# Interface mutations in a minibinder for a Chryseobacterium DUF3127 protein

## The target surface

The binder covers a largely polar surface of a DUF3127 domain-containing protein from Chryseobacterium sp., formed by several strands, neighboring loops and a short helix. All structures and binding effects described here are predictions, and none come from measurements.

Target sequence: MEIYGTIIRRTEVEQKTENFRVQKFILDASYRDNTSGQMYENTLEFQVSGNSIEKLAAISDNSRVKVFFSPQGKEVEKKDGSGKFIAQNLNAWKFELLIQNQNGTQQSTGNNQSTTGSVYQK

Starting binder, 92 residues: SAAAARYLRSLLGMEREYGPRFERALRALARGDFERFLAELPRVASELGEEEVYAYFEVMSAINSFRADAAEEPGFLEDLRRLYREYERRRQ

Predicted structure:
């Protein structure tokens, strides 16, 4: 699955088990309804692990990206026996960095944004 | 490659932590039967997930990582199989 958005923050890398590391990031995937012009908030938490942690490390905060991901979910019995819940995450495994060209059009690349049109060094 | 070595360390760490449920997957890996290897992992994830939901996510994430690395890292599959067979040989 694929989604466009801006990486607005990330957690530190966390050791979940002896050999499993995870990191989370927040994607602002808010969009505008073409009919009403209304903005709809869509703030999503994604998870990365393994090599995807290094892939995310190459992308700065406030970068506009295309995120490739797989939803993961499992129904789990609560340990106290009071019922079930669904544990789920959005597992990201590939990124395409989008850049703003000289006229403001977004395109995929390895640079981040900071100010419009004139920033070539970071 | 470094991607294959990292993947193998993670995979063997899961086997060590969660026991021999990976045996069928690892035998497929040793044969170079990567389709069978990937097909075994959802079963392993489901079995471990009955005990700990976190183990389910860990194994399912290993599927996504495998597919991403196999598509993007030249020589990943060959290196992964080679490294695992070297590990097996030393363990015997």
């Amino acid at each position: 699955m694929e989604i466009y958005g801006t990486i607005i923050r990330r957690t530190e890398v966390e050791q979940k088990t002896e050999n499993f590391r995870v990191q989370k990031f927040i994607l602002d995937a808010s969009y505008r309804d073409n009919t009403s012009g209304q903005m709809y908030e869509n703030t999503l938490e994604f998870q990365v692990s393994g090599n995807s942690i290094e892939k995310l490390a190459a992308i700065s905060d406030n970068s506009r990206v295309k995120v490739f991901f797989s939803p993961q979910g499992k129904e789990v019995e609560k340990k106290d026996g009071s019922g079930k819940f669904i544990a789920q995450n959005l597992n990201a495994w590939k990124f395409e960095l989008l850049i703003q060209n000289q006229n403001g059009t977004q395109q995929s690349t390895g640079n981040n944004q900071s100010t419009t049109g004139s920033v070539y060094q970071k | 490659s470094a991607a294959a070595a990292r993947y193998l360390r993670s995979l063997l760490g899961m086997e060590r932590e969660y026991g021999p449920r990976f045996e069928r997957a690892l035998r497929a890996l040793a044969r170079g039967d990567f389709e069978r290897f990937l097909a075994e992992l959802p079963r392993v994830a489901s079995e471990l997930g009955e005990e700990e939901v976190y183990a389910y996510f860990e194994v399912m994430s290993a599927i996504n990582s495998f597919r991403a690395d196999a598509a993007e890292e030249p020589g990943f599959l060959e290196d992964l199989r080679r490294l695992y067979r070297e590990y097996e040989r030393r363990r015997q």

Binder helix 4 supplies most of the starting interface, running from target K74 and V76, past F20, Q72 and N91, to W93 and K94. Helix 1 adds hydrogen bonds to target T17 and N51. Each design is compared with the baseline, the best design up to that point. Mutations always refer to the binder.

## Helix 4 and the target strands

With F57Q and A68N in helix 4, the binder is predicted to bind the target less readily. In the baseline, binder F57 rests against target Q72, G73 and A87, and binder A68 against target W93. Both replacements put polar amides where nonpolar side chains make contact, which may be costly. The complex cannot be placed reliably, so the new contacts are unknown. Neither mutation is kept.

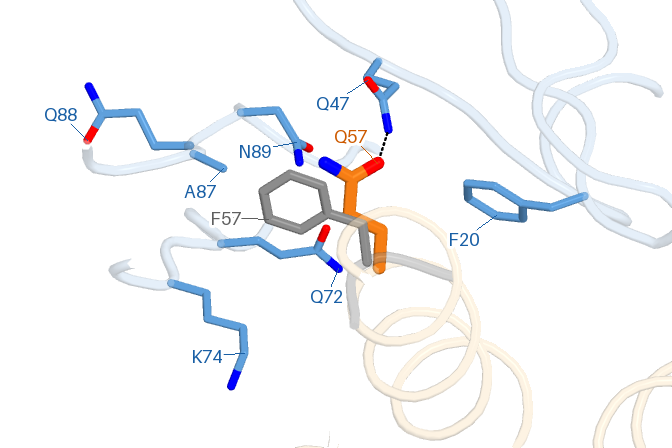
F57Q near target Q72, K74 and A87, with the old side chain in gray, the new one in orange and target residues in blue. Only one of the repeated predictions is pictured each time, with dashes for its possible hydrogen bonds; only those that persist from model to model count as bonds in the text.

Against the baseline, E72D is predicted to bind better. Binder E72, at the end of helix 4, lies along target K94 and forms a salt bridge with it. Aspartate keeps the bridge without the packing, while binder Y54 loses contact with target F20. The shorter acid may pair with lysine at a smaller cost in flexibility. E72D enters the baseline.

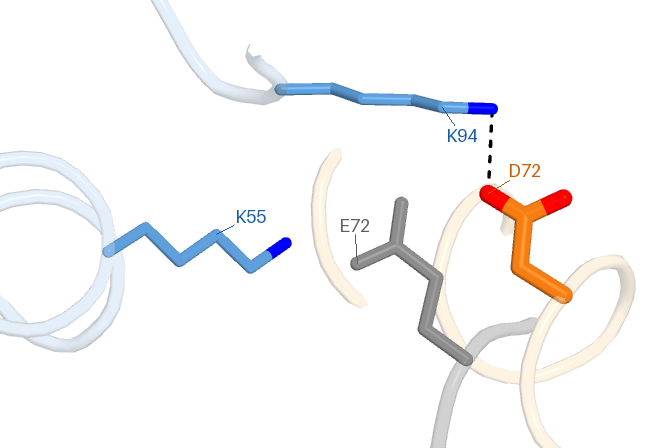
E72D with target K55 and K94.

According to the model, F57M likely diminishes binding greatly. Binder F57 contacts target Q72, G73 and A87, and its backbone hydrogen-bonds to Q72. With methionine, no dependable binding arrangement emerges. Since methionine is also hydrophobic, this site probably needs the flat, rigid shape of the ring as well as its nonpolar character. F57 stays.

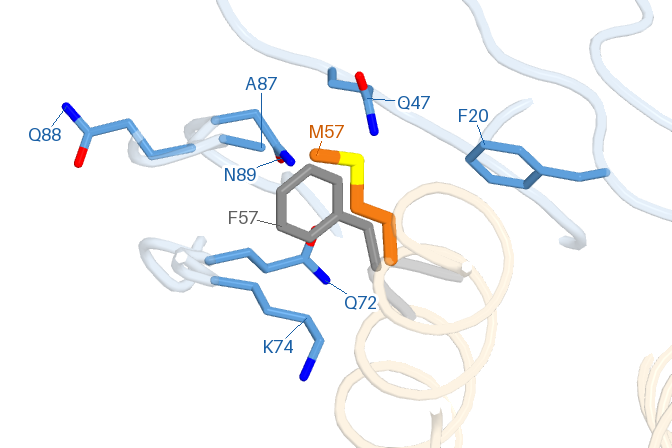
F57M with target F20, Q72, A87 and neighboring residues.

Following Y54D and A68G, the modelled complex shows greatly improved binding. Binder Y54 lies against target K16 and V22, whereas D54 only grazes target F20. Further along helix 4, G68 gives up the alanine's contact with target W93 and makes a backbone hydrogen bond to target K55.

Other contacts shift too. Binder R67 meets target W93, and binder A3 and S10 gain hydrogen bonds to target N51 and N19, while binder E17 leaves target T17. Removing side-chain bulk may let the binder settle differently, although this design cannot separate the mutations. Both are carried forward.

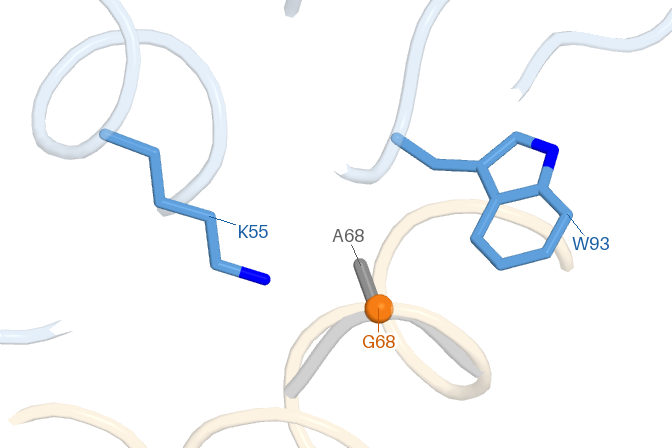
A68G with target K55 and W93, the old binder superimposed on the new pose.

The F57Y and E58R variant is predicted to bind the target far worse. Y57 still contacts target Q72 and A87 and adds hydrogen bonds to the backbone of A87 and Q88, but loses G73. R58 keeps the glutamate's contact with target F20 and bonds to the target N19 backbone, which binder S10 releases. The new bonds may not repay the cost of shielding polar groups from water, but either mutation could be responsible. Both are dropped.

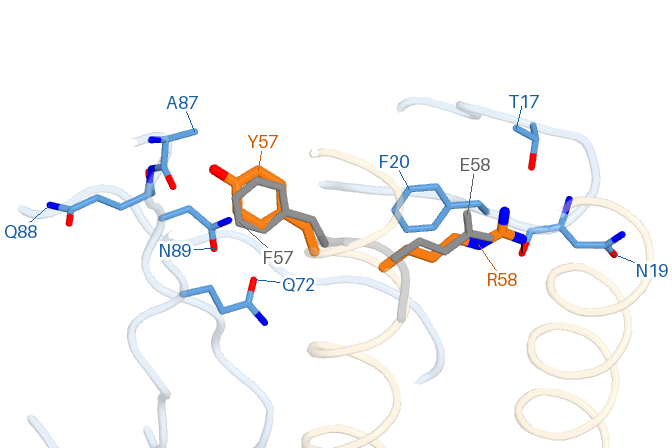
F57Y and E58R with target N19, F20, Q72, A87 and Q88.

## Helices 1 and 4 around the target's short helix

With G68A, the binder is expected to bind the target less readily. The restored methyl group touches target W93 again, but the backbone hydrogen bond to target K55 disappears, as do the bonds from binder A3 and S10. This reversal isolates position 68 and supports a contribution from glycine to the earlier gain. Alanine normally suits a helix better, so the advantage probably lies in a closer approach to the target. G68 remains.

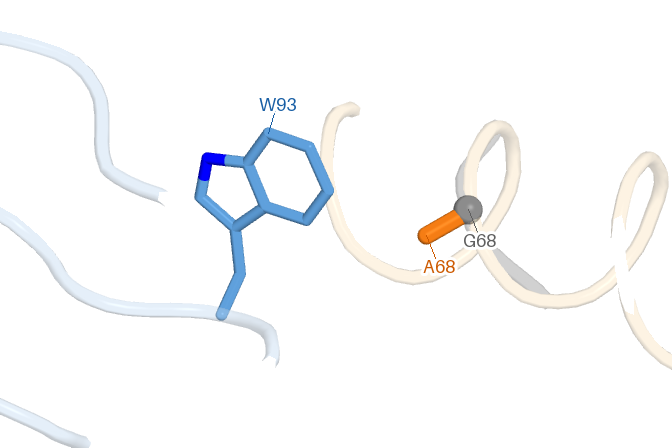
G68A with target W93, the old binder superimposed on the new pose.

Relative to the baseline, D72N is predicted to bind worse. Binder D72 now forms its salt bridge with target K55. Asparagine is similar in size and still touches that lysine, but has no charge to pair with it. Binder E73 picks up a bridge to K55, while binder S61 and N64 lose hydrogen bonds to target Q72 and N91. Negative charge at position 72 itself appears to matter, and D72 is retained.

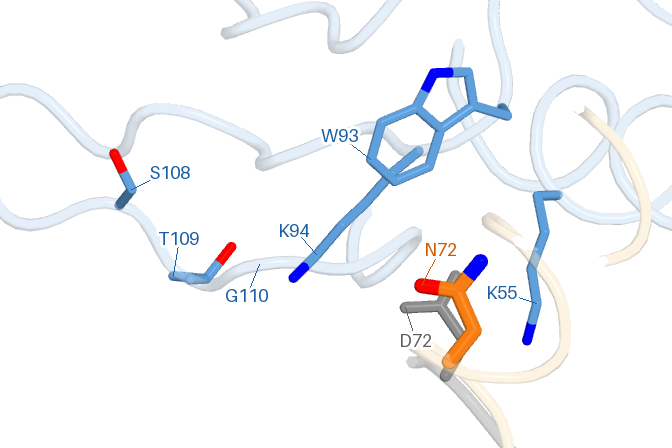
D72N with target K55, W93 and K94.

The model suggests that A3V with D69N diminishes binding sharply. In helix 1, the backbone of A3 hydrogen-bonds to target N51, a residue that the bulkier valine only brushes. In helix 4, N69 preserves the aspartate's hydrogen bond to N51 but loses its salt bridge with target K55. Lost charge pairing and crowding near N51 are both plausible causes. The baseline is unchanged.

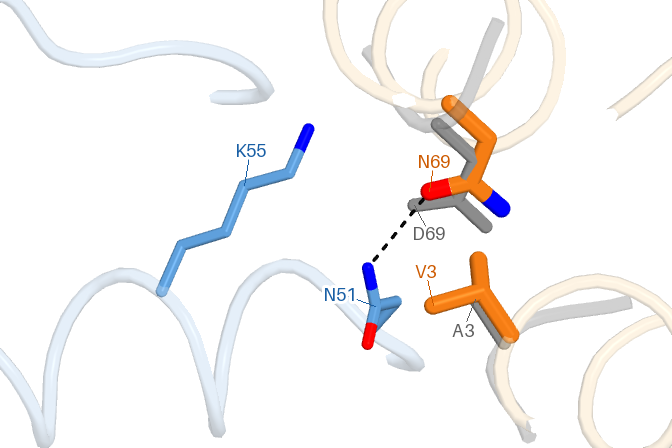
D69N and A3V with target N51 and K55.

After S10L and S65Y, the complex shows severely impaired binding in the prediction. Leucine, in helix 1, cannot reproduce the serine's hydrogen bond to the target N19 backbone. Binder S65 sits loosely by target S49, G50 and W93, and tyrosine manages only slight contact with W93. Binder A3 and G68 also lose their backbone bonds, suggesting that added bulk at one or both sites displaces the binder. Neither mutation is adopted.

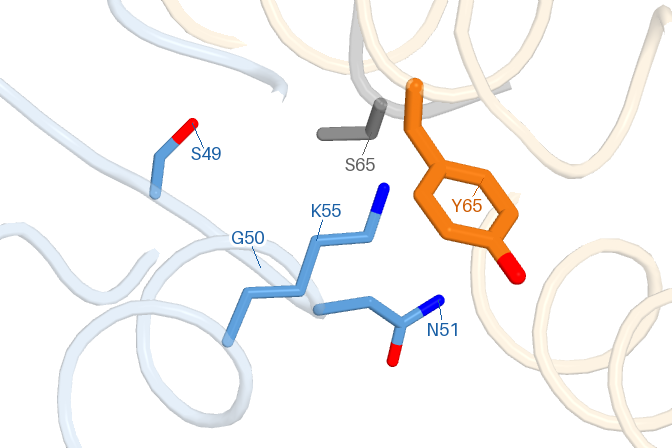
S65Y with target S49, G50, N51 and K55.

The variant carrying D72S and E73K is predicted to bind much worse. Serine loses the aspartate's salt bridge and has no stable partner on the target. Position 73, in the following loop, makes no lasting contact as either glutamate or lysine. Together the mutations make this end of the binder more positive near target K55 and K94, which probably weakens the attraction. Both acids are kept.

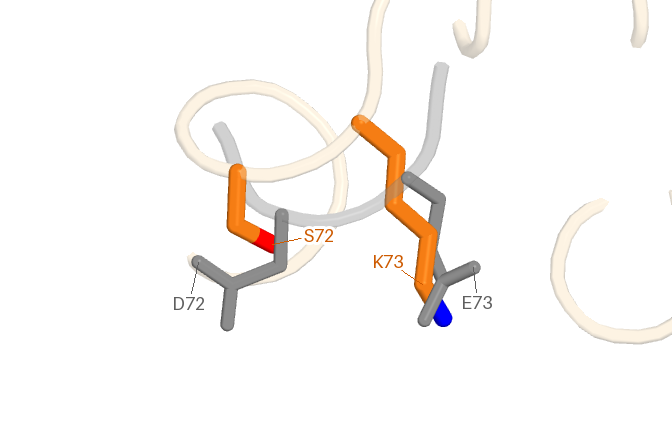
D72S and E73K, with the old binder superimposed on the new pose and no target residue close enough to be drawn.

## The region facing target Q72 to V76

With G49N, in the loop before helix 4, the binder is predicted to bind far less readily. Glycine is in marginal contact with target K74, and asparagine with target V76. Binder L48 gains contact with K74 as binder V53 loses it. These small shifts do not explain so large an effect, though the loop may need a backbone conformation that glycine adopts more easily. G49 stays.

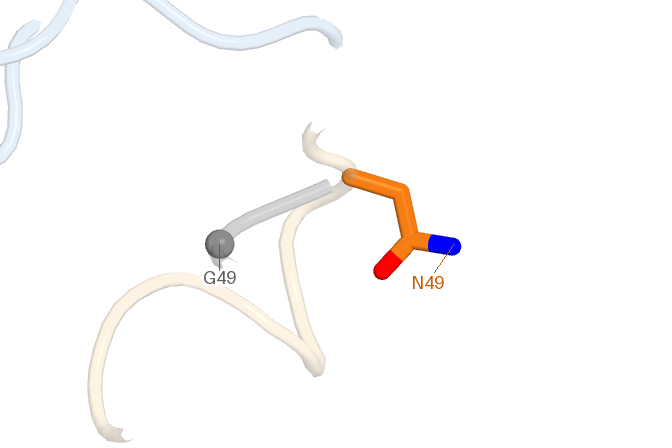
G49N, with the old binder superimposed on the new pose and no target residue close enough to be drawn.

Compared with the baseline, Y56W binds better in the model. Binder Y56, early in helix 4, contacts only target K74, whereas tryptophan extends across target Q72, G73 and K74. Its broader ring probably suits the flat patch that a glycine leaves on a strand. Binder F57 yields G73 and gains target N89, and the backbone of binder G13 bonds to target N19. Y56W joins the baseline.

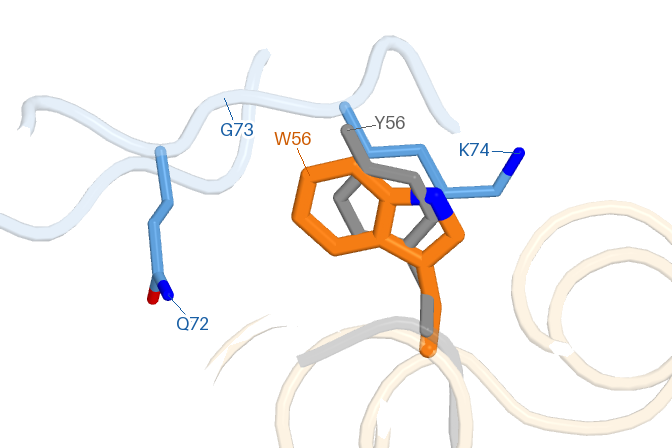
Y56W with target Q72, G73 and K74.

By the model's estimate, M60L with D72E greatly diminishes binding. Methionine and leucine at position 60 of helix 4 both make only glancing contact with target Q72. Binder D72 now bridges target K55 and K94, while the longer glutamate keeps the K55 bridge but merely touches K94. The bond from binder G13 is also lost. This agrees with the earlier preference for aspartate, although M60L may share responsibility. Both mutations are discarded.

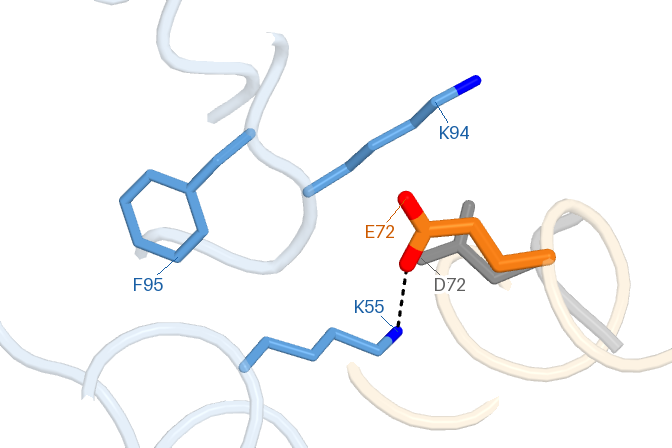
D72E with target K55, K94 and F95.

## The polar center and its surroundings

Following E58N and S65N, both in helix 4, the complex shows improved predicted binding. N58 preserves the contact with target F20 and adds a hydrogen bond to the target N19 backbone. Where S65 hardly reaches target S49 and G50, N65 bonds to the backbone and side chain of S49 and to target S52. Binder S61 also gains a bond to target N91.

Compact amides, which both donate and accept hydrogen bonds, seem to suit these polar pockets, where arginine and tyrosine appear in poorer designs. The individual contributions are unresolved, and both mutations are carried forward.

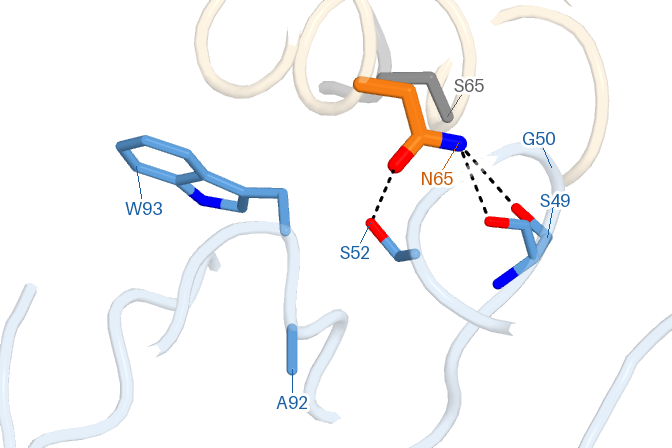
S65N with target S49, G50, S52 and W93.

The R6G and S61A variant is expected to bind the target worse. Binder R6 reaches from helix 1 to hydrogen-bond with target N51, which glycine scarcely contacts. Alanine lacks the hydroxyl through which binder S61 bonds to target Q72 and N91. Binder N65 and G68 also lose hydrogen bonds. Either mutation could loosen this polar network, and neither is kept.

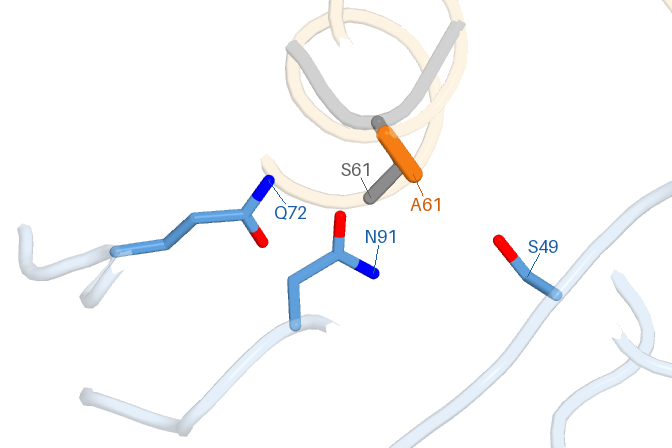
S61A with target S49, Q72 and N91.

With M14Q and V44L, the binder is predicted to bind the target less readily. Position 14, in helix 1, only skims target N19 with either side chain, and position 44, in helix 3, has no persistent target contact. Binder N58 loses its bond to the N19 backbone. Direct contacts explain little here, so altered packing within the binder may be involved. The baseline stands.

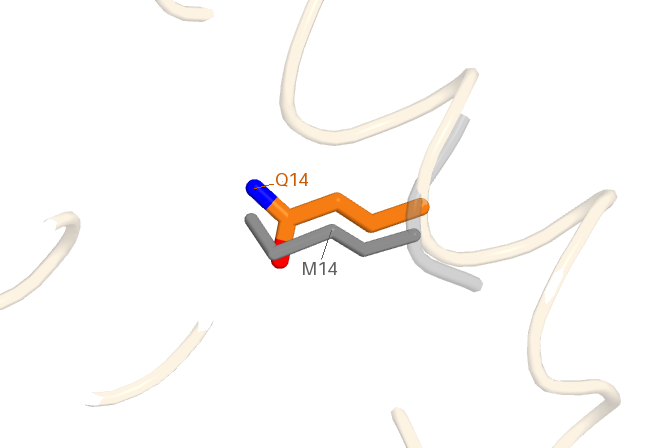
M14Q, with no target residue close enough to be drawn.

## The resulting complex

The best design carries Y54D, Y56W, E58N, S65N, A68G and E72D. It is predicted to bind far better than the starting binder, and its interface is modelled with confidence.

Final binder: SAAAARYLRSLLGMEREYGPRFERALRALARGDFERFLAELPRVASELGEEEVDAWFNVMSAINNFRGDAADEPGFLEDLRRLYREYERRRQ

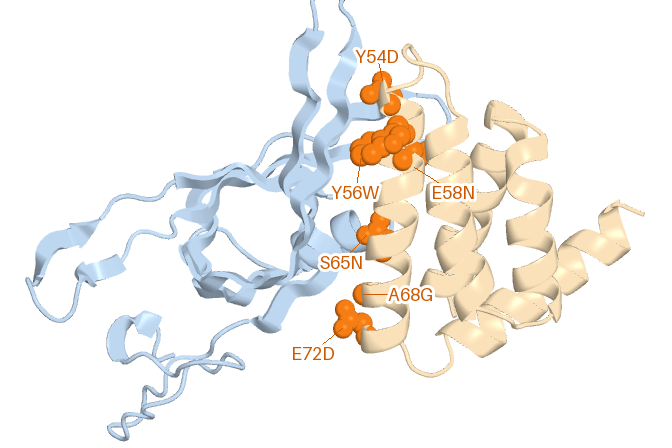
The whole final complex, with the target in pale blue, the binder in pale orange and side chains that differ from the start as orange spheres.

## What the target favors

The predictions favor a helix with aromatic rings near one end, compact polar residues in the middle and acids at the other end. Binder W56 covers target Q72 to K74, while F57 lies among target F20, Q72 and A87 to N89. Binder N58, S61, N64 and N65 supply hydrogen bonds to target N19, S49, S52, S70, Q72 and N91. Glycine at binder position 68 allows a backbone bond to target K55. Binder D69 and D72 pair with K55, and D72 also reaches target K94. Helix 1 supports these contacts at target N19 and N51.

Single mutations argue against methionine at position 57, even a methyl group at 68, a neutral amide at 72 and asparagine in place of binder G49. Paired mutations suggest, less directly, avoiding other replacements of F57, bulky residues at 3, 10 and 65, loss of the polar side chains at 6 and 61, and reduced negative charge near the target lysines.